# Designing a Minibinder for a YraN Family Protein from Sneathiella

The target is a YraN family protein from Sneathiella, and the binder is a 68-residue minibinder. Structures and outcomes alike are computed by a prediction model, and none of them is a laboratory measurement.

Target sequence: MTADQLESKRLHFKKGQRAETVAAFYLRLKGYRIVARQLKTPQGEIDIIAKKGQTLIAVEVKFRPSLEEGLLAVSQLQQQRISRALCNLTAKKSQYSQMDLRHDVIVVRNFKSRPIHVKNAW

Starting binder sequence: EEDEALEVLEALLTIMLNIWEEAKSGGEDDDDDPINLSNFGSREAFFEFFLKAAGDELEYFFELLEDQ

Structure prediction before any mutation:
């Protein structure tokens, strides 16, 4: 791996973390409580887990120039892994066992426009 | 480090201001979970919420950078 390739990966990682921060902030403005961030499990990784009322959501955050590109970036395999991870979380924690589950995508197009929040994205 | 914090804060402020201007012009969403400024009771309450939310997110952001 060249020095240029390493620096490019580091910058992309930072932009990804910034996009997740923006998405979490946007969810909080909507009244969600953030339950977990970057949850890693044997089933998969979930960017944001949040709750509002009786609904517990797993949110995949994509930093892409458009909604379409953001949605296309979430593969079916990734969707399955996130769904299993969220389900496993509810099995482990009784406080979530009665909640309705939802899978959302938040597409952050840039750091100046409001994010696009797609509910029930799968 | 300080430049990253300013960029994050600028992004959060820009988004908040855009939402505020949309709510002021009467363009509320029909979404199930809209951002409804009337739920805060006042501009001051909304601003206090914003400051706390932005501060919490900045703290989390910097914790992630330090763990690299």
């Amino acid at each position: 791996m060249t020095a240029d390739q390493l620096e490019s990966k580091r910058l992309h990682f930072k932009k990804g973390q910034r996009a997740e921060t923006v998405a979490a902030f946007y969810l909080r403005l909507k009244g969600y409580r953030i339950v977990a961030r970057q949850l890693k499990t044997p089933q998969g990784e979930i960017d944001i887990i949040a709750k509002k009322g009786q609904t517990l959501i797993a949110v995949e955050v994509k930093f892409r120039p458009s909604l379409e590109e953001g949605l296309l970036a979430v593969s079916q395999l990734q969707q399955q892994r996130i769904s299993r991870a969220l389900c496993n979380l509810t099995a482990k924690k009784s406080q979530y066992s009665q909640m309705d589950l939802r899978h959302d995508v938040i597409v952050v197009r840039n750091f100046k426009s409001r994010p696009i929040h797609v509910k029930n994205a799968w | 480090e300080e430049d990253e914090a300013l960029e994050v804060l600028e992004a959060l402020l820009t988004i908040m201001l855009n939402i505020w201007e949309e709510a002021k012009s009467g363009g509320e969403d029909d979404d199930d979970d809209p951002i409804n400024l009337s739920n805060f009771g006042s501009r001051e309450a909304f601003f206090e919420f914003f400051l706390k939310a932005a501060g919490d997110e900045l703290e989390y952001f910097f914790e992630l950078l330090e763990d690299q």

## 1. Ala11 to Val and Phe50 to Asp

The first step makes two substitutions in the binder: Ala11 to Val in helix 1 and Phe50 to Asp in helix 2. The starting binder is the running best, and the model does not settle on one way of docking it, so we cannot say what either old residue touches.

Once both substitutions are made, the binder is expected to grip the target more loosely than the running best does. The starting binder stays the running best. The variant has no settled pose either, so contacts do not explain the result. One plausible cost is at position 50, where a charged side chain replaces a large greasy ring.

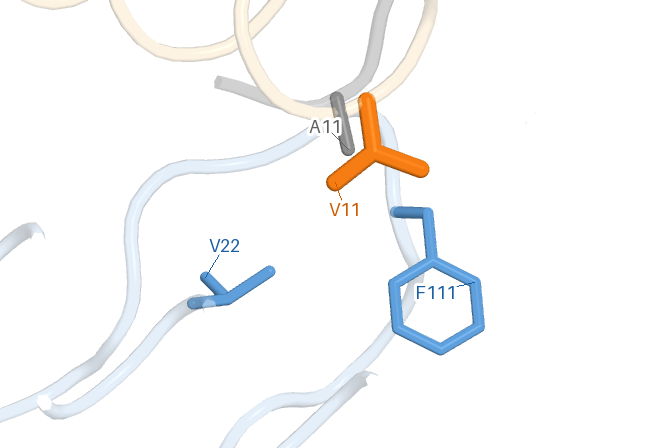
Ala11 to Val in close-up, with the old side chain gray, the new one orange, and the target's Val22 and Phe111 blue. The close-ups each come from a single predicted structure, whose polar contacts are dashed; a bond that most other predictions lack is treated as absent in the text.

## 2. Asp33 to Phe and Glu57 to Tyr

Here Asp33, in the loop between the binder's helices, becomes Phe, and Glu57, in helix 2, becomes Tyr. The contacts of both old residues are still unknown.

Against the running best, this pair is predicted to leave a poorer binder, and neither substitution is kept. The new side chains have no reliable contacts to report. Both changes remove a negative charge, and the target's sequence is rich in Lys and Arg, so lost charge attraction is a reasonable suspicion. The step cannot say which substitution matters more.

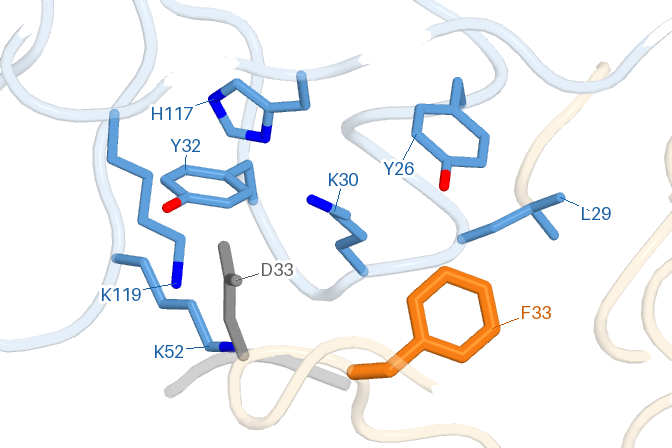
Asp33 to Phe in close-up, with the target's Tyr26, Leu29, Lys30, Tyr32, Lys52, His117 and Lys119.

## 3. Glu22 to Asp, Ile35 to Trp and Glu57 to Pro

Three binder substitutions come together: Glu22 to Asp near the end of helix 1, Ile35 to Trp in the loop, and Glu57 to Pro in helix 2. None of the old residues has a dependable contact to compare.

The interaction made by the triple variant is predicted to lose strength against the running best, which stands as it was. The new contacts are equally uncertain. Glu22 to Asp keeps its charge, so the loss of charge at position 57 is the likelier trouble, though the bulky Trp35 could also contribute.

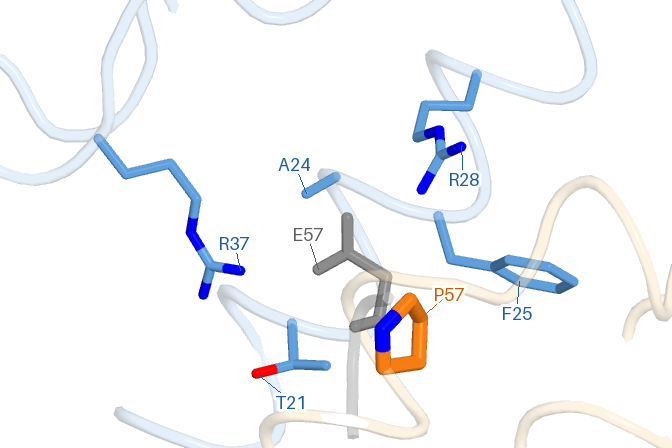
Glu57 to Pro in close-up, with the target's Thr21, Ala24, Phe25, Arg28 and Arg37.

## 4. Ala11 to Phe and Glu22 to Pro

Position 11 in helix 1 now goes from small Ala to large Phe, while Glu22, further along the same helix, becomes Pro. What the two old residues do at the interface remains unresolved.

If you make both substitutions in this binder, predicted binding to the target goes down, so neither is carried forward. No trustworthy contact shows why. Proline generally fits poorly within a helix, and Phe is far larger than Ala; either could disturb the binder, and the step does not separate them.

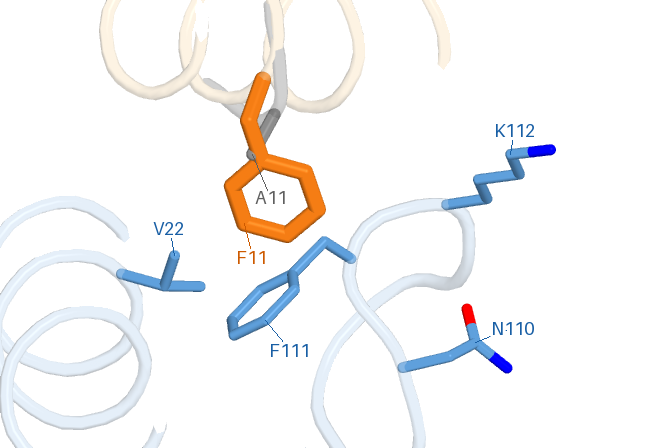
Ala11 to Phe in close-up, with the target's Val22, Asn110, Phe111 and Lys112.

## 5. Ile15 to His, Asp32 to Glu and Gln68 to Trp

This step changes Ile15 to His in helix 1, Asp32 to Glu in the loop, and Gln68 to Trp at the binder's last position. The running best still offers no firm contacts for any of them.

Once the three are made, the binder is predicted to grip the target more loosely than the running best does, and the running best is retained. The variant's placement is also unsettled. Asp32 to Glu preserves the charge, so suspicion falls more on the other two, perhaps on the exchange of greasy Ile for polar His.

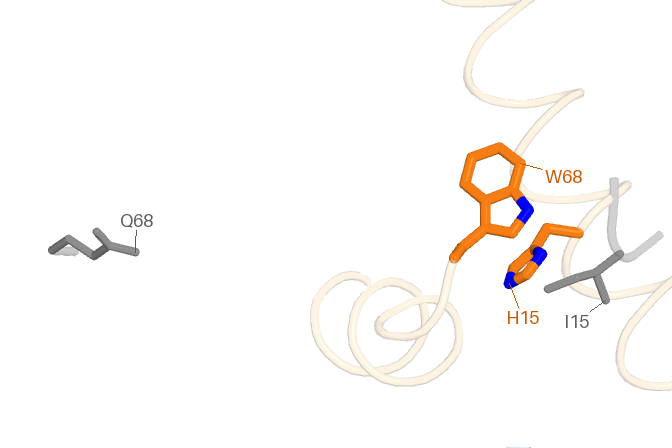
Ile15 to His and Gln68 to Trp, with the old binder laid onto the new pose and no target residue close enough to be drawn.

## 6. Leu65 to Gln

A single substitution this time: Leu65, late in helix 2, becomes Gln. The side chain is of similar length but polar instead of greasy. Leu65 has no established partner on the target at this point.

Against the running best, Leu65 to Gln is predicted to leave an essentially unchanged binder. It is not adopted. Gln65 has no established partner either, and the result suggests that position 65 tolerates a polar side chain.

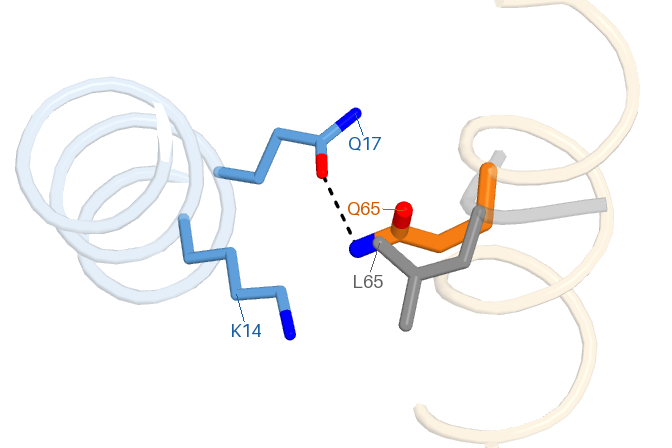
Leu65 to Gln in close-up, with the target's Lys14 and Gln17.

## 7. Glu57 to Gly

Glu57 in helix 2 changes again, now alone, to Gly. This removes the whole side chain, charge included. Its contacts in the running best are still undefined.

The interaction made by the Gly57 variant is predicted to lose strength against the running best, so Glu57 stays. Because nothing else changes, the loss belongs to this substitution. The contacts remain uncertain, but losing an acid that could attract the target's basic residues is a likely reason. Glycine's flexibility within a helix may add to it.

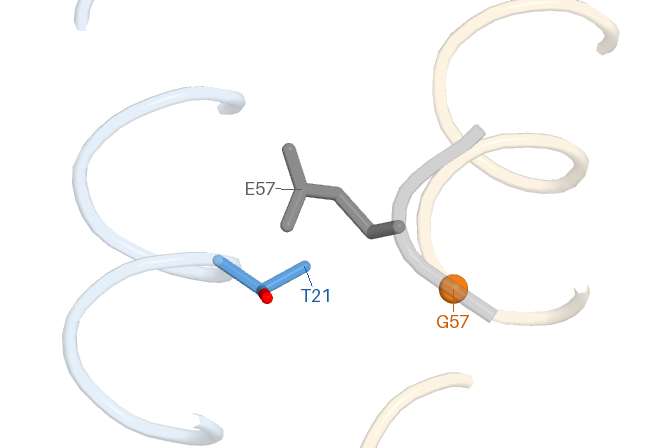
Glu57 to Gly, with the old binder laid onto the new pose and the target's Thr21.

## 8. Glu4 to Asp

Glu4 sits near the start of helix 1. Replacing it with Asp keeps the negative charge on a shorter side chain. The old residue's contacts are not yet defined.

If you make Glu4 to Asp in this binder, predicted binding to the target stays put, and the running best keeps its Glu. No firm contact is seen for Asp4, but an unchanged charge fits an unchanged result.

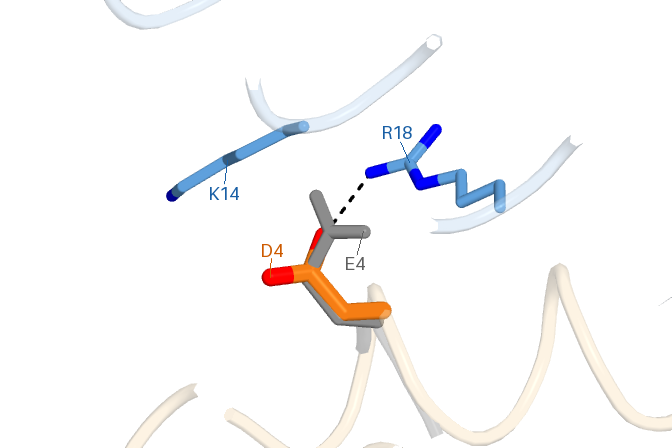
Glu4 to Asp in close-up, with the target's Lys14 and Arg18.

## 9. Thr14 to Gln and Leu64 to His

Thr14 in helix 1 becomes the longer, still polar Gln, and Leu64 in helix 2 becomes His, trading a greasy side chain for a polar ring. Neither old residue has a known target contact.

Once the pair is made, the binder is predicted to grip the target about as tightly as the running best does. The pair is set aside. With no reliable contacts after the change, all we can infer is that neither position depends heavily on its original side chain, unless two opposite effects cancel.

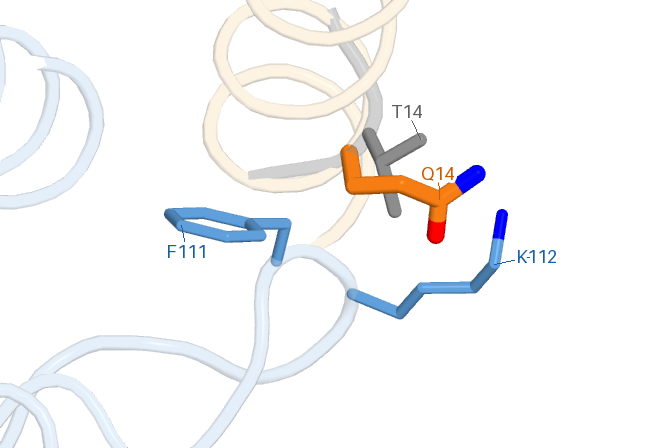
Thr14 to Gln in close-up, with the target's Phe111 and Lys112.

## 10. Glu22 to Asn and Phe49 to Asn

Two Asn residues enter: one replaces Glu22 near the end of helix 1, the other replaces Phe49 in helix 2. The first removes a charge, the second a large aromatic ring. The old contacts are unknown.

Against the running best, the pair is predicted to leave an unchanged binder, and it is not kept. The new contacts are unknown too. The tie hints that neither the charge at 22 nor the ring at 49 is essential.

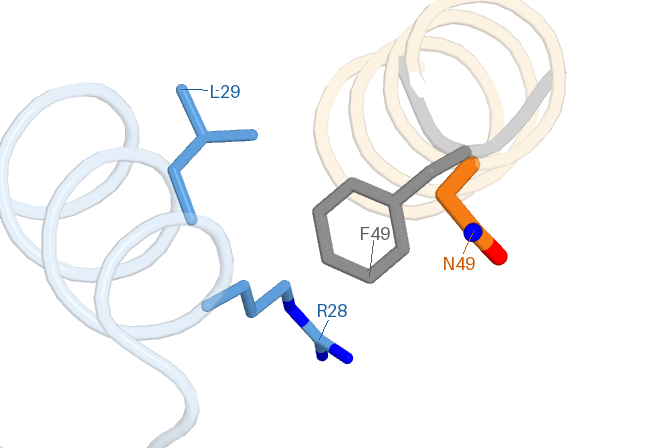
Phe49 to Asn in close-up, with the target's Arg28 and Leu29.

## 11. Asp56 to Asn and Glu57 to Ile

Neighbouring acids in helix 2 both lose their charge as Asp56 becomes Asn and Glu57 becomes Ile. Their target partners are not established in the running best.

The interaction made by this double variant is predicted to lose strength against the running best, and both acids stay. No settled contact explains it directly. Still, the result agrees with the single change to Gly at position 57: removing acid here is unfavorable. What Asn56 adds to the loss is unclear.

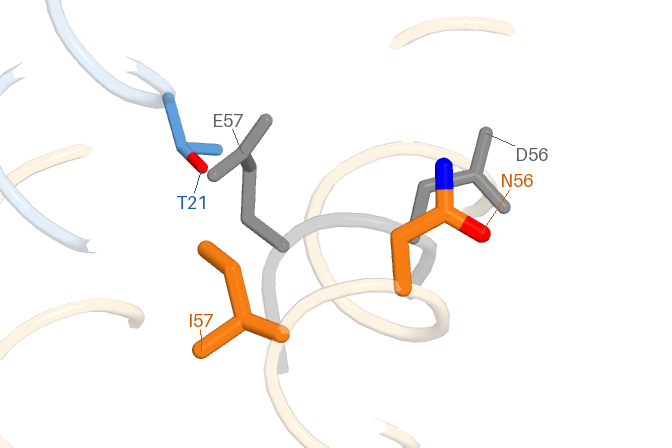
Glu57 to Ile and Asp56 to Asn, with the old binder laid onto the new pose and the target's Thr21.

## 12. Leu12 to Val, Glu22 to Arg and Leu65 to Tyr

Leu12 in helix 1 shrinks to Val, Glu22 in the same helix switches from negative to positive as Arg, and Leu65 in helix 2 becomes Tyr. The running best gives no firm contacts for the three.

If you make all three in this binder, predicted binding to the target goes down; none is carried forward. The variant's contacts are no clearer. Adding positive charge against a basic target is one likely cost, and the smaller side chain at 12 may be another.

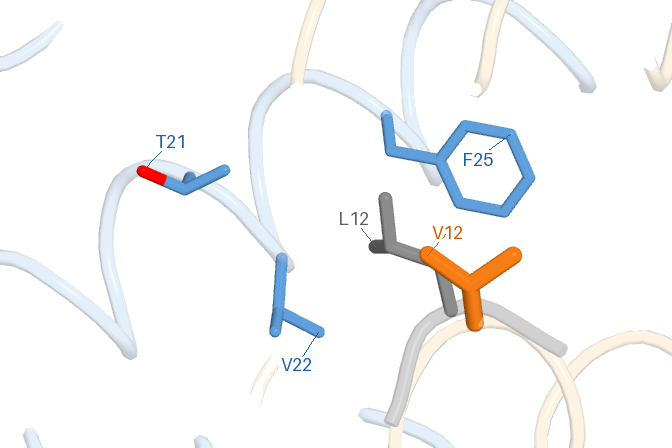
Leu12 to Val in close-up, with the target's Thr21, Val22 and Phe25.

## 13. Ala11 to Asp and Ala53 to Ile

Ala11 in helix 1 becomes acidic Asp, and Ala53 in helix 2 becomes larger, greasy Ile. As before, the old residues have no dependable contacts.

Once both are made, the binder is predicted to grip the target about as tightly as the running best does, which is left unchanged. This variant does have a settled pose. Asp11 forms a salt bridge with the target's Arg18 and lies against its Phe111, while Ile53 rests on the target's Phe25 and Arg28. These contacts look favorable, yet they do not explain why the prediction shows no gain.

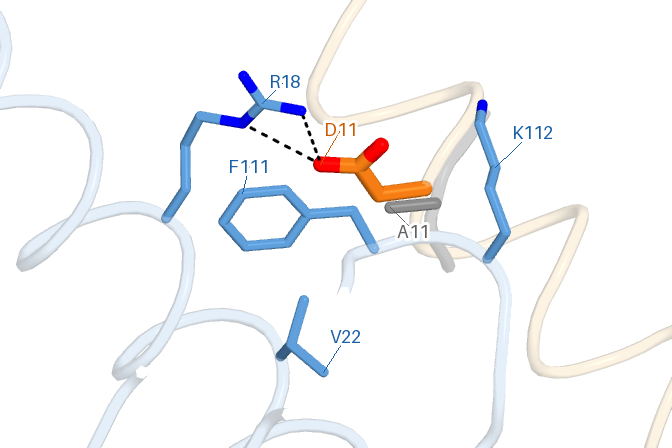
Ala11 to Asp in close-up, with the target's Arg18, Val22, Phe111 and Lys112.

## 14. Ile35 to Pro and Leu64 to Met

Ile35, in the loop, becomes Pro, and Leu64, in helix 2, becomes Met. The contacts of Ile35 and Leu64 are unknown in the running best.

Against the running best, the pair is predicted to leave a better binder, and both substitutions are carried forward. The new running best has a settled pose, in which Pro35 rests on the target's Leu29 and Met64 on its Gln17. Proline's rigidity may steady the loop, but the two effects are not separated.

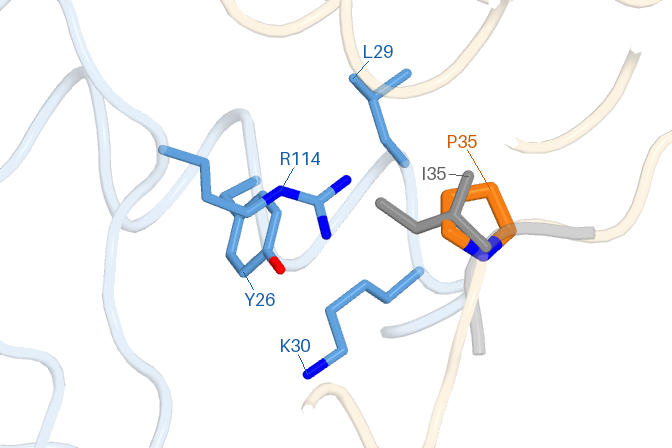
Ile35 to Pro in close-up, with the target's Tyr26, Leu29, Lys30 and Arg114.

## 15. Glu22 to Met and Gln68 to His

In the running best, Glu22 in helix 1 makes a salt bridge with the target's Arg114, and Gln68 at the binder's end rests on the target's Phe13. They become Met and His.

The interaction made by the double variant is predicted to keep the strength of the running best, and the pair is not adopted. Met22 loses the charge pairing but still lies against Arg114, and His68 still meets Phe13. Retaining both contact partners may be enough to offset the lost salt bridge.

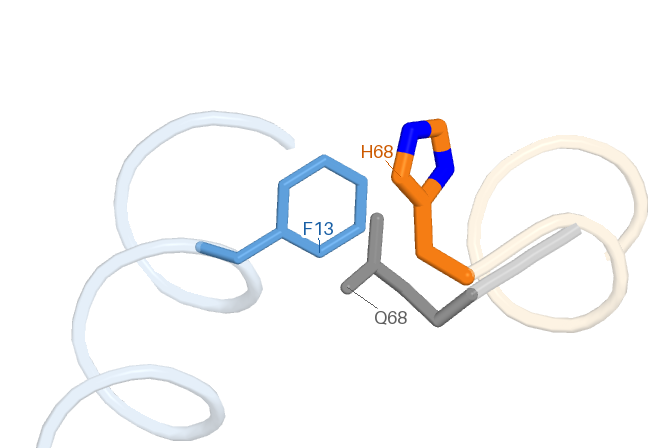
Gln68 to His in close-up, with the target's Phe13.

## 16. Leu12 to Phe

Leu12 in helix 1 touches the target's Val22 and Phe25. The single substitution replaces it with Phe, a larger, aromatic side chain.

If you make Leu12 to Phe in this binder, predicted binding to the target goes up, and Phe12 joins the running best. It keeps Val22 and Phe25 and adds the target's Thr21. Greater greasy surface is the likely benefit. Contacts shift elsewhere too: Glu10 gains the target's Lys112, for instance, while Ile19 loses its Tyr26.

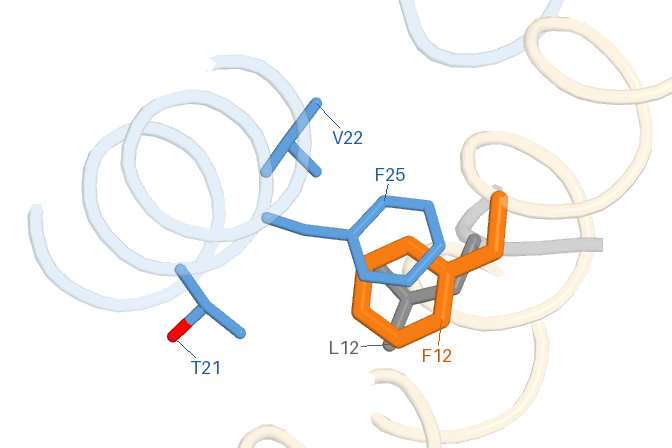
Leu12 to Phe in close-up, with the target's Thr21, Val22 and Phe25.

## 17. Val8 to Ile, Lys52 to Pro and Phe61 to Tyr

Val8 in helix 1 touches the target's Arg18. Phe61 in helix 2 touches its Gln17, Arg18 and Thr21, while Lys52, also in helix 2, has no steady target contact. They become Ile, Tyr and Pro.

Once all three are made, the binder is predicted to grip the target more tightly than the running best does, and all three are carried forward. Ile8 and Tyr61 keep the old partners, and Pro52 still has none. Elsewhere, Glu4 now forms a salt bridge with the target's Arg18, and Met16 reaches its Phe25 and Leu29. These gains may help, but no single substitution can be credited.

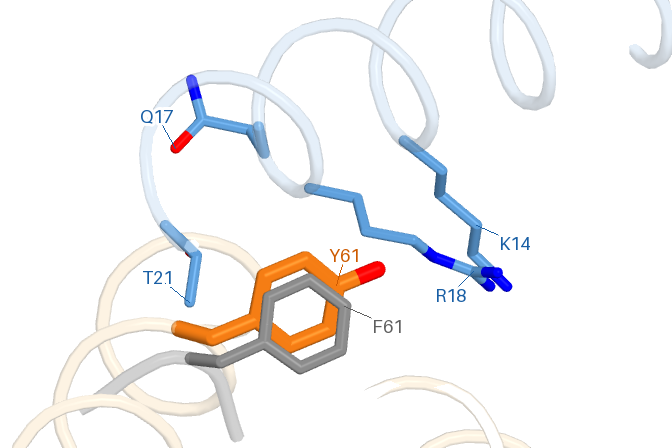
Phe61 to Tyr in close-up, with the target's Lys14, Gln17, Arg18 and Thr21.

## The final design

This last variant is the overall best, predicted to be far better than the starting binder. It carries Ile8, Phe12, Pro35, Pro52, Tyr61 and Met64.

Final binder sequence: EEDEALEILEAFLTIMLNIWEEAKSGGEDDDDDPPNLSNFGSREAFFEFFLPAAGDELEYYFEMLEDQ

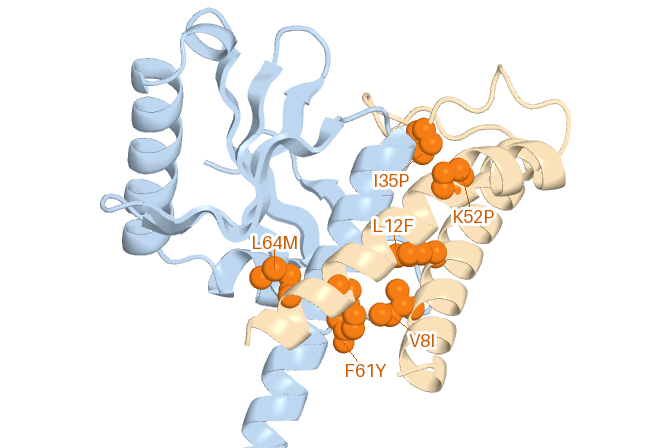
The whole final complex, with the target pale blue, the binder pale orange, and the side chains that differ from the start as orange spheres.

## What this target wants from a binder

The predictions favor greasy side chains over the target's Val22, Phe25 and Leu29. Phe12, Met16, Phe46 and Phe50 of the binder serve this patch, and Phe12 has the clearest support because it is tested alone. Small Ala53 and Ala54 also fit against Phe25.

Around that patch, the predictions favor acids facing the target's bases. Glu4 and Glu7 pair with Arg18, loop residues Asp31 to Asp33 pair with Lys30, Lys52 and Lys119, and Asp56 and Glu57 pair with Arg28. Keep Glu57 above all: every replacement tried there appears in a weaker variant, and Gly is weaker on its own. Not every acid counts equally, since Glu22 can become Asn or Met, each alongside another change, without predicted loss.

Pro35 and Met64 arrive together, so their shares remain open, as do those of Ile8, Pro52 and Tyr61. Position 65 tolerates Gln, and position 4 tolerates Asp.

Be wary of Val or Phe at position 11, Phe at 33, His at 15 and Arg at 22. Each appears only in a weaker combination, so the warning is tentative. Proline calls for judgement by position: it belongs to improved designs at 35 and 52, but to weaker ones at 22 and 57.